# Tuning a nanobody against a bacterial antidote protein

The starting design is a 116-residue nanobody, modelled against a largely helical surface of its target, a putative addiction module antidote protein from bacteria.

Target sequence: MAKTYRTHEEATVEMFRKDPQLAADYLNSVLEDGDETDLMLALRTLSKAFGGVQEVARQADVNAHTLYRTLSEKGNPELKTLSAILKAMGMRLAIQPLSPQGQHQAHT

Starting nanobody: QLQLVESGGGLVQAGGSLRLSCTASGSAGIMGWFRQGPGKEREFVAVISRLGTLAYYVDSVKGRFTISRDNAKNTLYLQMNSLKSEDTAVYYCAASLRYTLDFGYWGKGTRVTVSS

Structure prediction before any mutation:
Amino acid sequence: MAKTYRTHEEATVEMFRKDPQLAADYLNSVLEDGDETDLMLALRTLSKAFGGVQEVARQADVNAHTLYRTLSEKGNPELKTLSAILKAMGMRLAIQPLSPQGQHQAHT
Amino acid sequence: QLQLVESGGGLVQAGGSLRLSCTASGSAGIMGWFRQGPGKEREFVAVISRLGTLAYYVDSVKGRFTISRDNAKNTLYLQMNSLKSEDTAVYYCAASLRYTLDFGYWGKGTRVTVSS
Repeated sequence: MAKTYRTHEEATVEMFRKDPQLAADYLNSVLEDGDETDLMLALRTLSKAFGGVQEVARQADVNAHTLYRTLSEKGNPELKTLSAILKAMGMRLAIQPLSPQGQHQAHT
Repeated sequence: QLQLVESGGGLVQAGGSLRLSCTASGSAGIMGWFRQGPGKEREFVAVISRLGTLAYYVDSVKGRFTISRDNAKNTLYLQMNSLKSEDTAVYYCAASLRYTLDFGYWGKGTRVTVSS
């Protein structure tokens, strides 16, 4: 059980490491059907691919205790902090117009 | 206690097709398929977002396999076309209750055997 869980976690981590665009697509898909809380929890999951919360905190130059709280259900980071976290993961904020029917309007 | 039950596995000749299903006992977040071939470690096959809008596949199955879900039926699918002998494995359904990739819920698996 524990070994099987770690094996799947390792595969997931490797997947994000091999495809940085996938990490961005994952976060954007979370925002399509979730909220900022879901985004924070998704970032906690992704941090495993970038060395864990402590390593992301070190790279983003933020306090690790603060980052644990930020990447939680009640986290609400300042924009500067969110940007630093994303940069530590090789990503940046980008602005896109809202879609009337959602971001996947290619076909119905 | 989300429960996942796979079905649709079987014996199929190379070049054939098979459709796997996985019925969940309730709502699930991200879902995916994994497989474990003879003498191999379990490997990722495909994952799909909660709304089904984003899917990602391991390179070896791209263009041949299609993951999909029907949230009204709490059911995940894997359409497997152009099957090869290396696709022989036990296929496992996996799910998360939230938007994380921490798959905490697993089915017992369904066996797929591809003969030459």

Nothing here was measured: every structure and outcome comes from a prediction model. Residues are numbered sequentially along each chain, not by an antibody scheme.

The nanobody's third binding loop supplies much of the interface. Its Arg98 forms a salt bridge with target Asp38, its Tyr99 lies over the stretch around target Val30 and Asp33, and its Leu101 rests against target Thr12, Phe16 and Tyr26. Around the second loop, the nanobody's Leu51, Leu54 and Tyr56 add further contacts, while framework residues meet target His8 and Met15.

Each trial alters the current lead, the best nanobody so far, and is compared with it. Substitutions are always in the nanobody.

## Trial 1: Asparagine in place of Leu51

Leu51, which leans on target Asp33, becomes a polar asparagine. Predicted binding is about the same, and the starting design stays the lead. Asn51 only grazes target Glu32 and Asp33, suggesting that the leucine's contact contributes little.

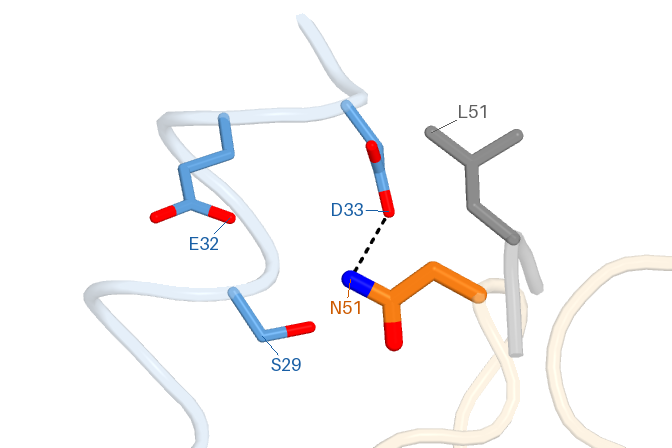
Asparagine (orange) in place of Leu51 (gray), with target Ser29, Glu32 and Asp33 in blue. Here and below, any dashes link polar atoms that lie close in one sampled model; only those that persist from model to model count as bonds in the text.

## Trial 2: Lysine in place of Leu54

Lysine replaces Leu54, which sits against target Asp25. The substitution is predicted to weaken binding. A salt bridge might seem likely, but the variant cannot be placed reliably on the target. The site may need leucine's nonpolar shape more than a complementary charge.

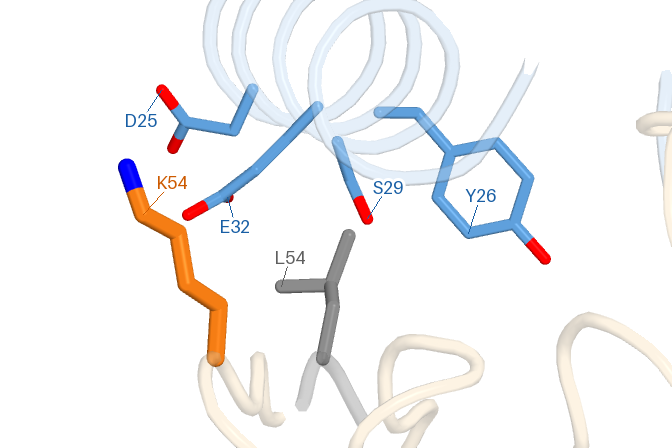
Lysine in place of Leu54, with target Asp25, Tyr26, Ser29 and Glu32.

## Trial 3: Phenylalanine in place of Thr100

Thr100, in contact with target Leu41, becomes phenylalanine. Predicted binding is weaker. The pose is too uncertain to read new contacts from, though one possibility is that the ring is too bulky for this spot.

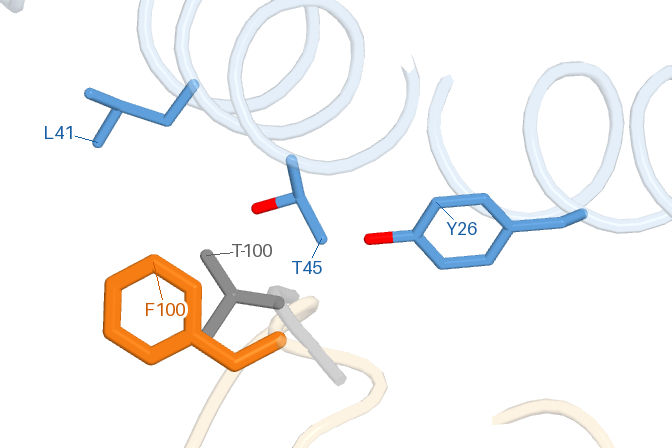
Phenylalanine in place of Thr100, with target Tyr26, Leu41 and Thr45.

## Trial 4: Serine in place of Leu101

Serine replaces the leucine that nestles among target Thr12, Phe16 and Tyr26. This is predicted to weaken binding, and no dependable pose emerges. A small hydroxyl side chain probably cannot cover this largely aromatic patch.

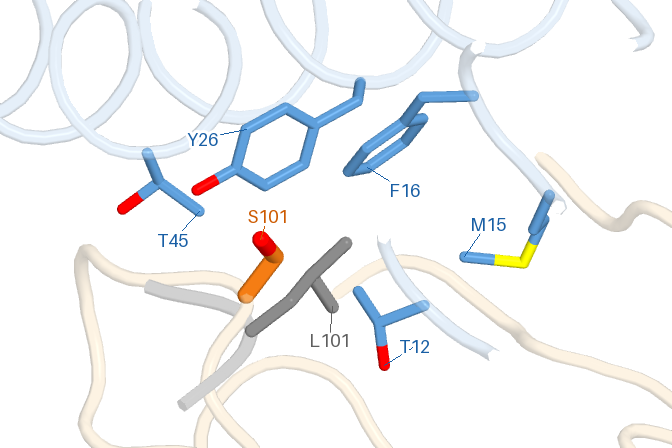
Serine in place of Leu101, with target Thr12, Met15, Phe16 and Tyr26.

## Trial 5: Serine in place of Leu54

Leu54, beside target Asp25, now becomes serine. Predicted binding is weaker, and the model is unsure where the nanobody sits. Serine and lysine differ greatly in size and charge, so losing the leucine is the likely common cause.

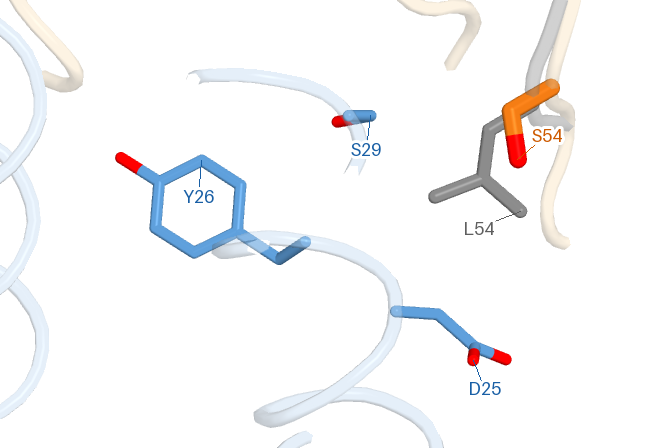
Serine in place of Leu54, laid onto the earlier design's pose, with target Asp25, Tyr26 and Ser29.

## Trial 6: Alanine in place of Tyr56, phenylalanine in place of Arg98

Alanine replaces Tyr56, which covers target Met15 and Leu22, and phenylalanine replaces Arg98, which pairs with target Asp38 and touches Leu41. Together they are predicted to weaken binding, leaving no trustworthy pose. Losing either the nonpolar cover or the charge pair could be responsible, and this trial cannot separate them.

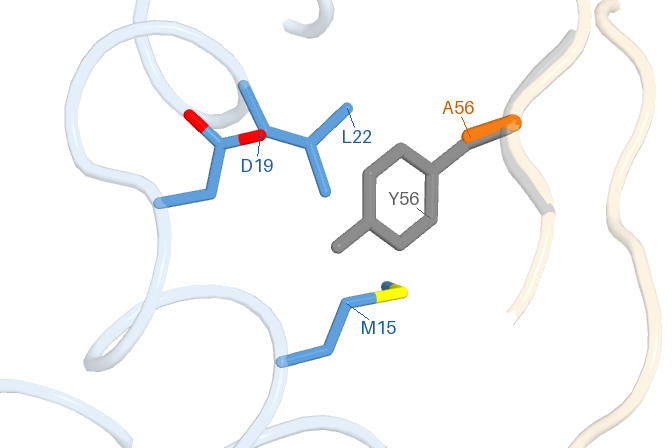
Alanine in place of Tyr56, laid onto the earlier design's pose, with target Met15, Asp19 and Leu22.

## Trial 7: Lysine in place of Arg50

Arg50, which only brushes target Asp33, becomes lysine. Predicted binding is essentially unchanged, so the starting design remains the lead. Lys50 makes no lasting target contact, and there was probably little to lose in a swap that keeps the charge.

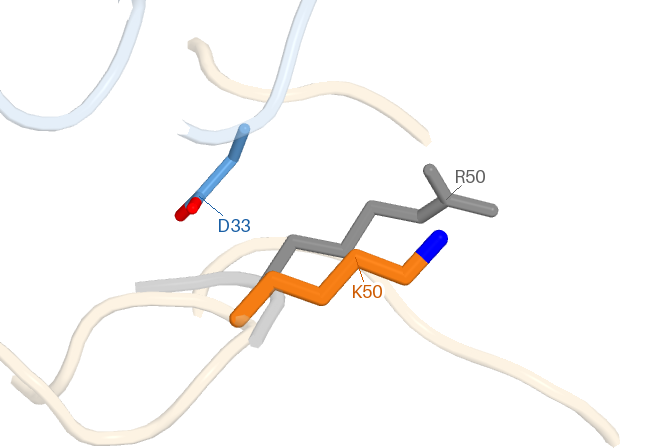
Lysine in place of Arg50, with target Asp33.

## Trial 8: Isoleucine in place of Ala55

Isoleucine replaces Ala55, which has no consistent contact with the target. The substitution is predicted to strengthen binding, and this variant becomes the current lead.

Ile55 does not engage the target either, but its neighbour Leu54 now reaches target Tyr26. The effect may be indirect: side chains that branch close to the backbone favor extended conformations, which could steady the segment carrying the nanobody's Leu54 and Tyr56.

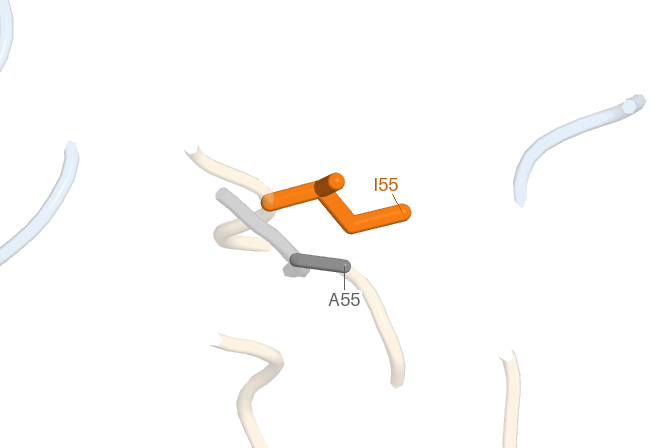
Isoleucine in place of Ala55, with no target residue near enough to draw.

## Trial 9: Valine in place of Tyr99

Valine replaces Tyr99, which lies across target Val30, Asp33, Gly34 and Asp38 and hydrogen bonds to Asp33 and, through its backbone, to target Tyr26. Predicted binding holds about level, and the lead keeps its tyrosine.

Val99 covers the same residues without those hydrogen bonds. Elsewhere in the loop, Thr100 meets target Asp38 and the Leu101 backbone bonds to target Tyr26, while Arg98 loses a salt bridge to target Asp35. These gains and losses may cancel.

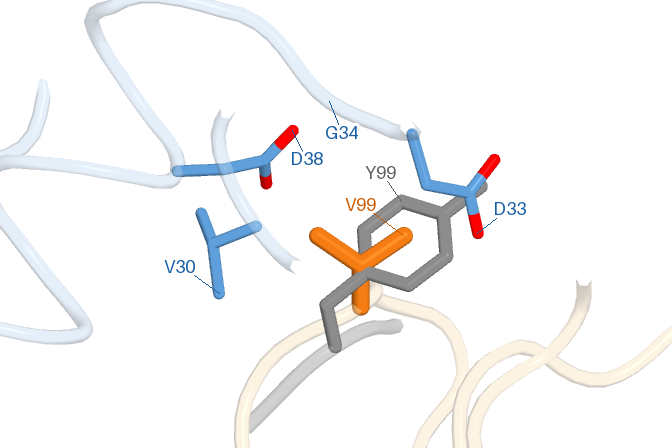
Valine in place of Tyr99, with target Val30, Asp33, Gly34 and Asp38.

## Trial 10: Methionine in place of Leu101

Leu101, on target Thr12, Phe16 and Tyr26, becomes methionine. Predicted binding is much the same, and the lead stands. Met101 keeps those partners and adds target Met15, so a flexible nonpolar chain of similar size appears to do leucine's job.

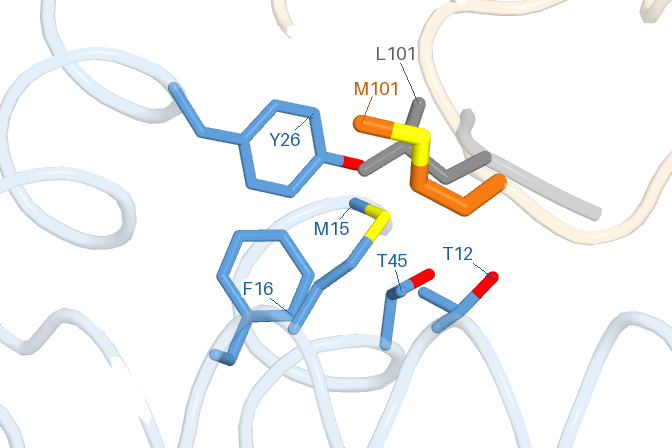
Methionine in place of Leu101, with target Thr12, Met15, Phe16 and Tyr26.

## Trial 11: Threonine in place of Asp102

Threonine replaces Asp102, which pairs with target Lys48 in the starting design but only skims His8, Thr45 and Lys48 in the current lead. Predicted binding hardly moves, and the substitution is not kept. Thr102 settles against target His8, and the negative charge seems dispensable.

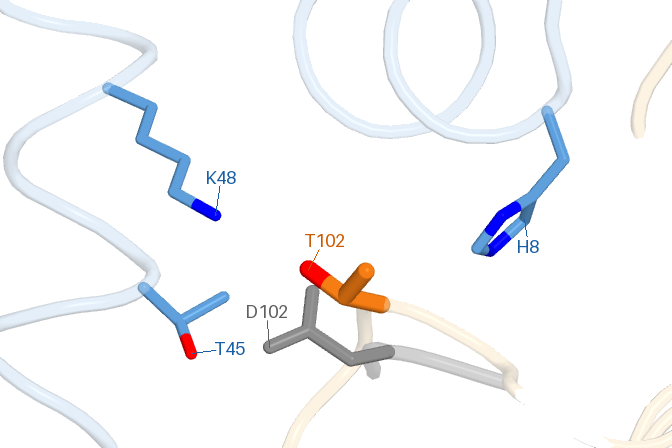
Threonine in place of Asp102, with target His8, Thr45 and Lys48.

## Trial 12: Histidine in place of Leu101

Histidine takes over from Leu101 at target Thr12, Phe16 and Tyr26. Predicted binding is weaker. His101 still meets target Thr12 and Tyr26 but loses Phe16, probably because a flat, polar ring suits this patch less well than leucine or methionine.

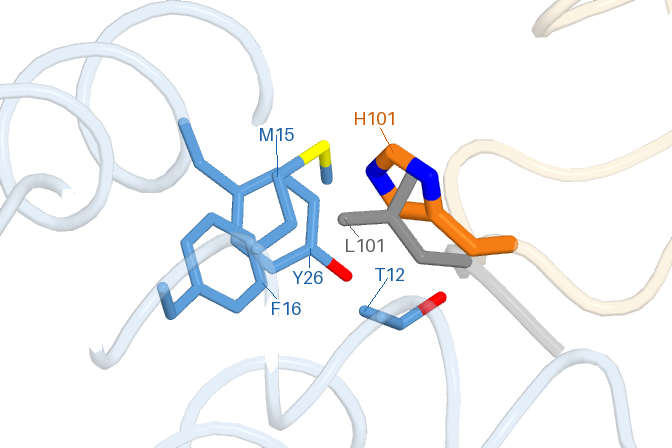
Histidine in place of Leu101, with target Thr12, Met15, Phe16 and Tyr26.

## Trial 13: Alanine in place of Gly29, isoleucine in place of Thr53

Gly29, which has no stable target contact, becomes alanine, and Thr53, just within reach of target Ser29, becomes isoleucine. The pair is predicted to strengthen binding, and both join Ile55 in the current lead.

Ala29 stays off the interface, while Ile53 lies along target Asp25, Ser29 and Glu32. The nanobody's Ser49 and the backbone of its Leu54 gain hydrogen bonds to target Ser29, although its Leu101 slips off target Tyr26. Even polar helix residues offer carbon surface for an isoleucine to rest on. That may explain the gain, but neither substitution is tested alone.

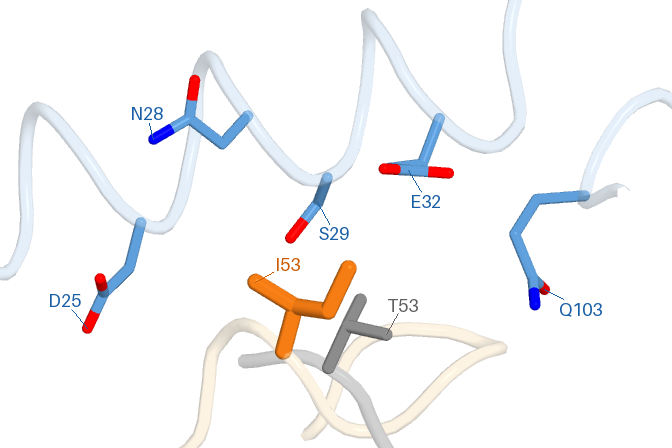
Isoleucine in place of Thr53, with target Asp25, Asn28, Ser29 and Glu32.

## Trial 14: Tyrosine in place of Leu51

Tyrosine replaces Leu51, which now touches target Glu32 and Asp33. Predicted binding is comparable, and the lead is unchanged.

Tyr51 keeps both contacts and reaches target Gln101. The nanobody's Leu101 gains a backbone hydrogen bond to target His8, but its Arg50 and Trp106 lose their packing against target Asp33 and His8, respectively. As with asparagine, position 51 looks tolerant.

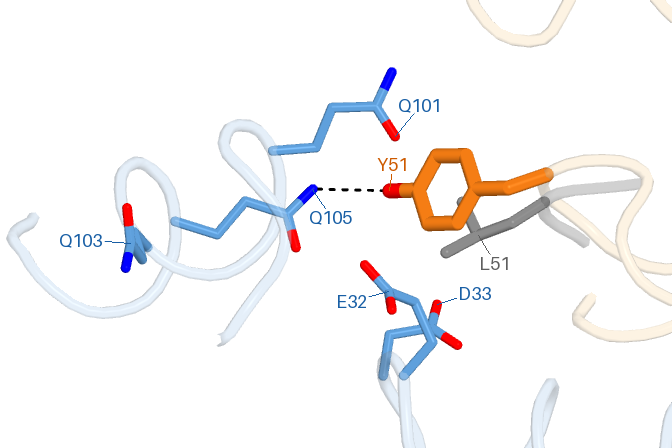
Tyrosine in place of Leu51, with target Glu32, Asp33 and Gln101.

## Trial 15: Isoleucine in place of Leu54

Leu54 rests on target Asp25 and Tyr26, with its backbone bonded to target Ser29, and here becomes its isomer, isoleucine. Predicted binding is far weaker, and the model finds no convincing placement. Considering lysine and serine too, the site seems to need leucine's particular shape, which branches one carbon farther from the backbone than isoleucine.

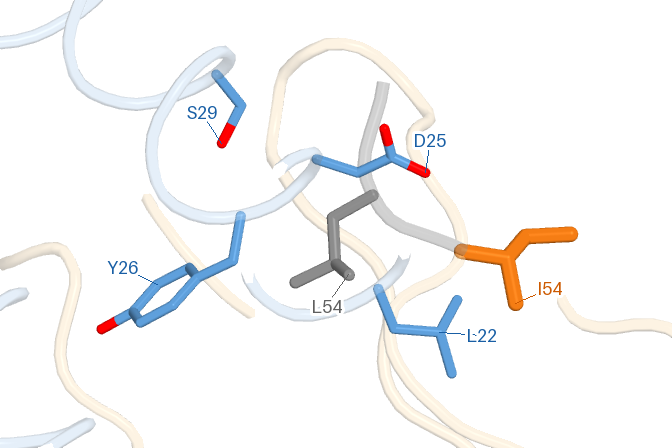
Isoleucine in place of Leu54, with target Leu22, Asp25, Tyr26 and Ser29.

## Trial 16: Serine in place of Leu101, in the current lead

Serine again replaces Leu101, whose packing partner is now target Phe16. It is predicted to weaken binding.

The nanobody shifts, and its Ser101 makes a backbone hydrogen bond to target His8. Its Phe34 and Trp106 come away from that histidine, and its Ile53 leaves target Asp25. The leucine may therefore help hold the whole nanobody in position.

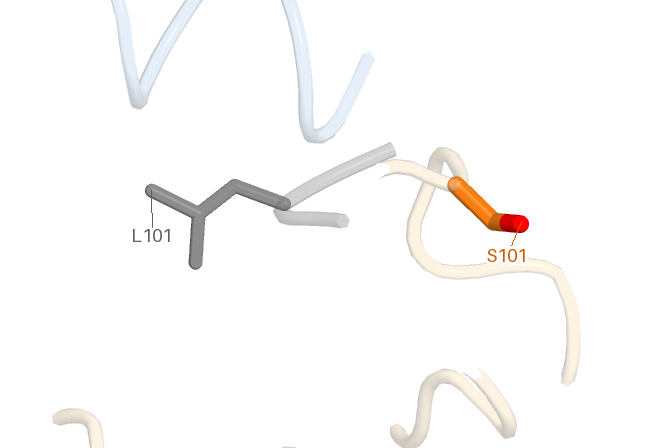
Serine in place of Leu101, with the old binder laid onto the new pose and no target residue near enough to draw.

## Trial 17: Tryptophan in place of Phe103

Phe103, which makes no persistent target contact, becomes tryptophan. Predicted binding is stronger, and the substitution is carried into the current lead.

Trp103 presses against target His8 and Thr12 and hydrogen bonds to the threonine. The nanobody's Arg42 also meets target His8, its Thr100 backbone bonds to target Thr45, and its Leu101 regains target Tyr26. Tryptophan probably helps through its longer reach and its ring NH, a donor that phenylalanine lacks.

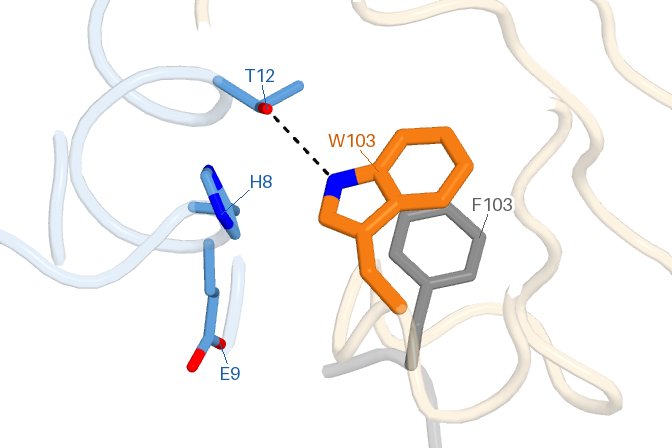
Tryptophan in place of Phe103, with target His8, Glu9 and Thr12.

## Trial 18: Histidine in place of Thr100, tyrosine in place of Trp103

Histidine replaces Thr100, whose backbone bonds to target Thr45, and tyrosine replaces Trp103 at target His8 and Thr12. The combination is predicted to weaken binding and is not kept.

His100 only brushes target Tyr26 and Leu41, while Tyr103 grazes target His8 and loses Thr12. Other contacts rearrange: the nanobody's Arg98 gains a salt bridge to target Asp35, and its Arg42 leaves target His8. Tyrosine may be a poor geometric match for tryptophan, or a ring may again fit badly at position 100. Either could account for the result.

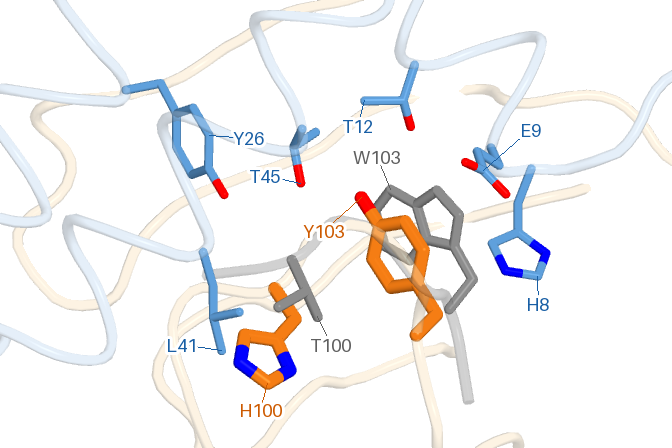
Histidine in place of Thr100 and tyrosine in place of Trp103, with target His8, Thr12, Tyr26, Leu41 and Thr45.

## The final design

The best design overall comes from trial 17 and carries Ala29, Ile53, Ile55 and Trp103. Its predicted binding is far stronger than the starting design's, and confidence in its modelled interface is moderate.

Final nanobody: QLQLVESGGGLVQAGGSLRLSCTASGSAAIMGWFRQGPGKEREFVAVISRLGILIYYVDSVKGRFTISRDNAKNTLYLQMNSLKSEDTAVYYCAASLRYTLDWGYWGKGTRVTVSS

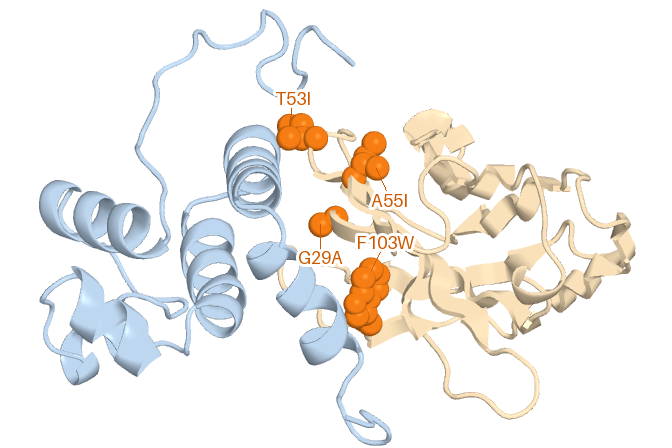
The final complex, with the target in pale blue, the nanobody in pale orange and side chains that differ from the start as orange spheres.

## What this target wants from a binder

The predictions favor well-fitted nonpolar side chains around target Met15, Phe16 and Tyr26: leucine at nanobody position 54, and leucine or methionine at 101. At nanobody position 103 they favor tryptophan, which both packs and hydrogen bonds at the target's His8 and Thr12 patch.

They also favor isoleucine at nanobody position 55, apparently as indirect support, and Ile53 along the target helix, tested only together with Ala29. The nanobody's Tyr56, over target Met15 and Leu22, and Arg98, paired with target Asp38, look worth keeping, though the evidence covers only their joint replacement. Its positions 50, 51, 99 and 102 accept the substitutions tried with little predicted effect.

The predictions argue against lysine, serine and especially isoleucine at 54, polar side chains at 101, and phenylalanine at 100, as well as histidine at 100 combined with tyrosine at 103.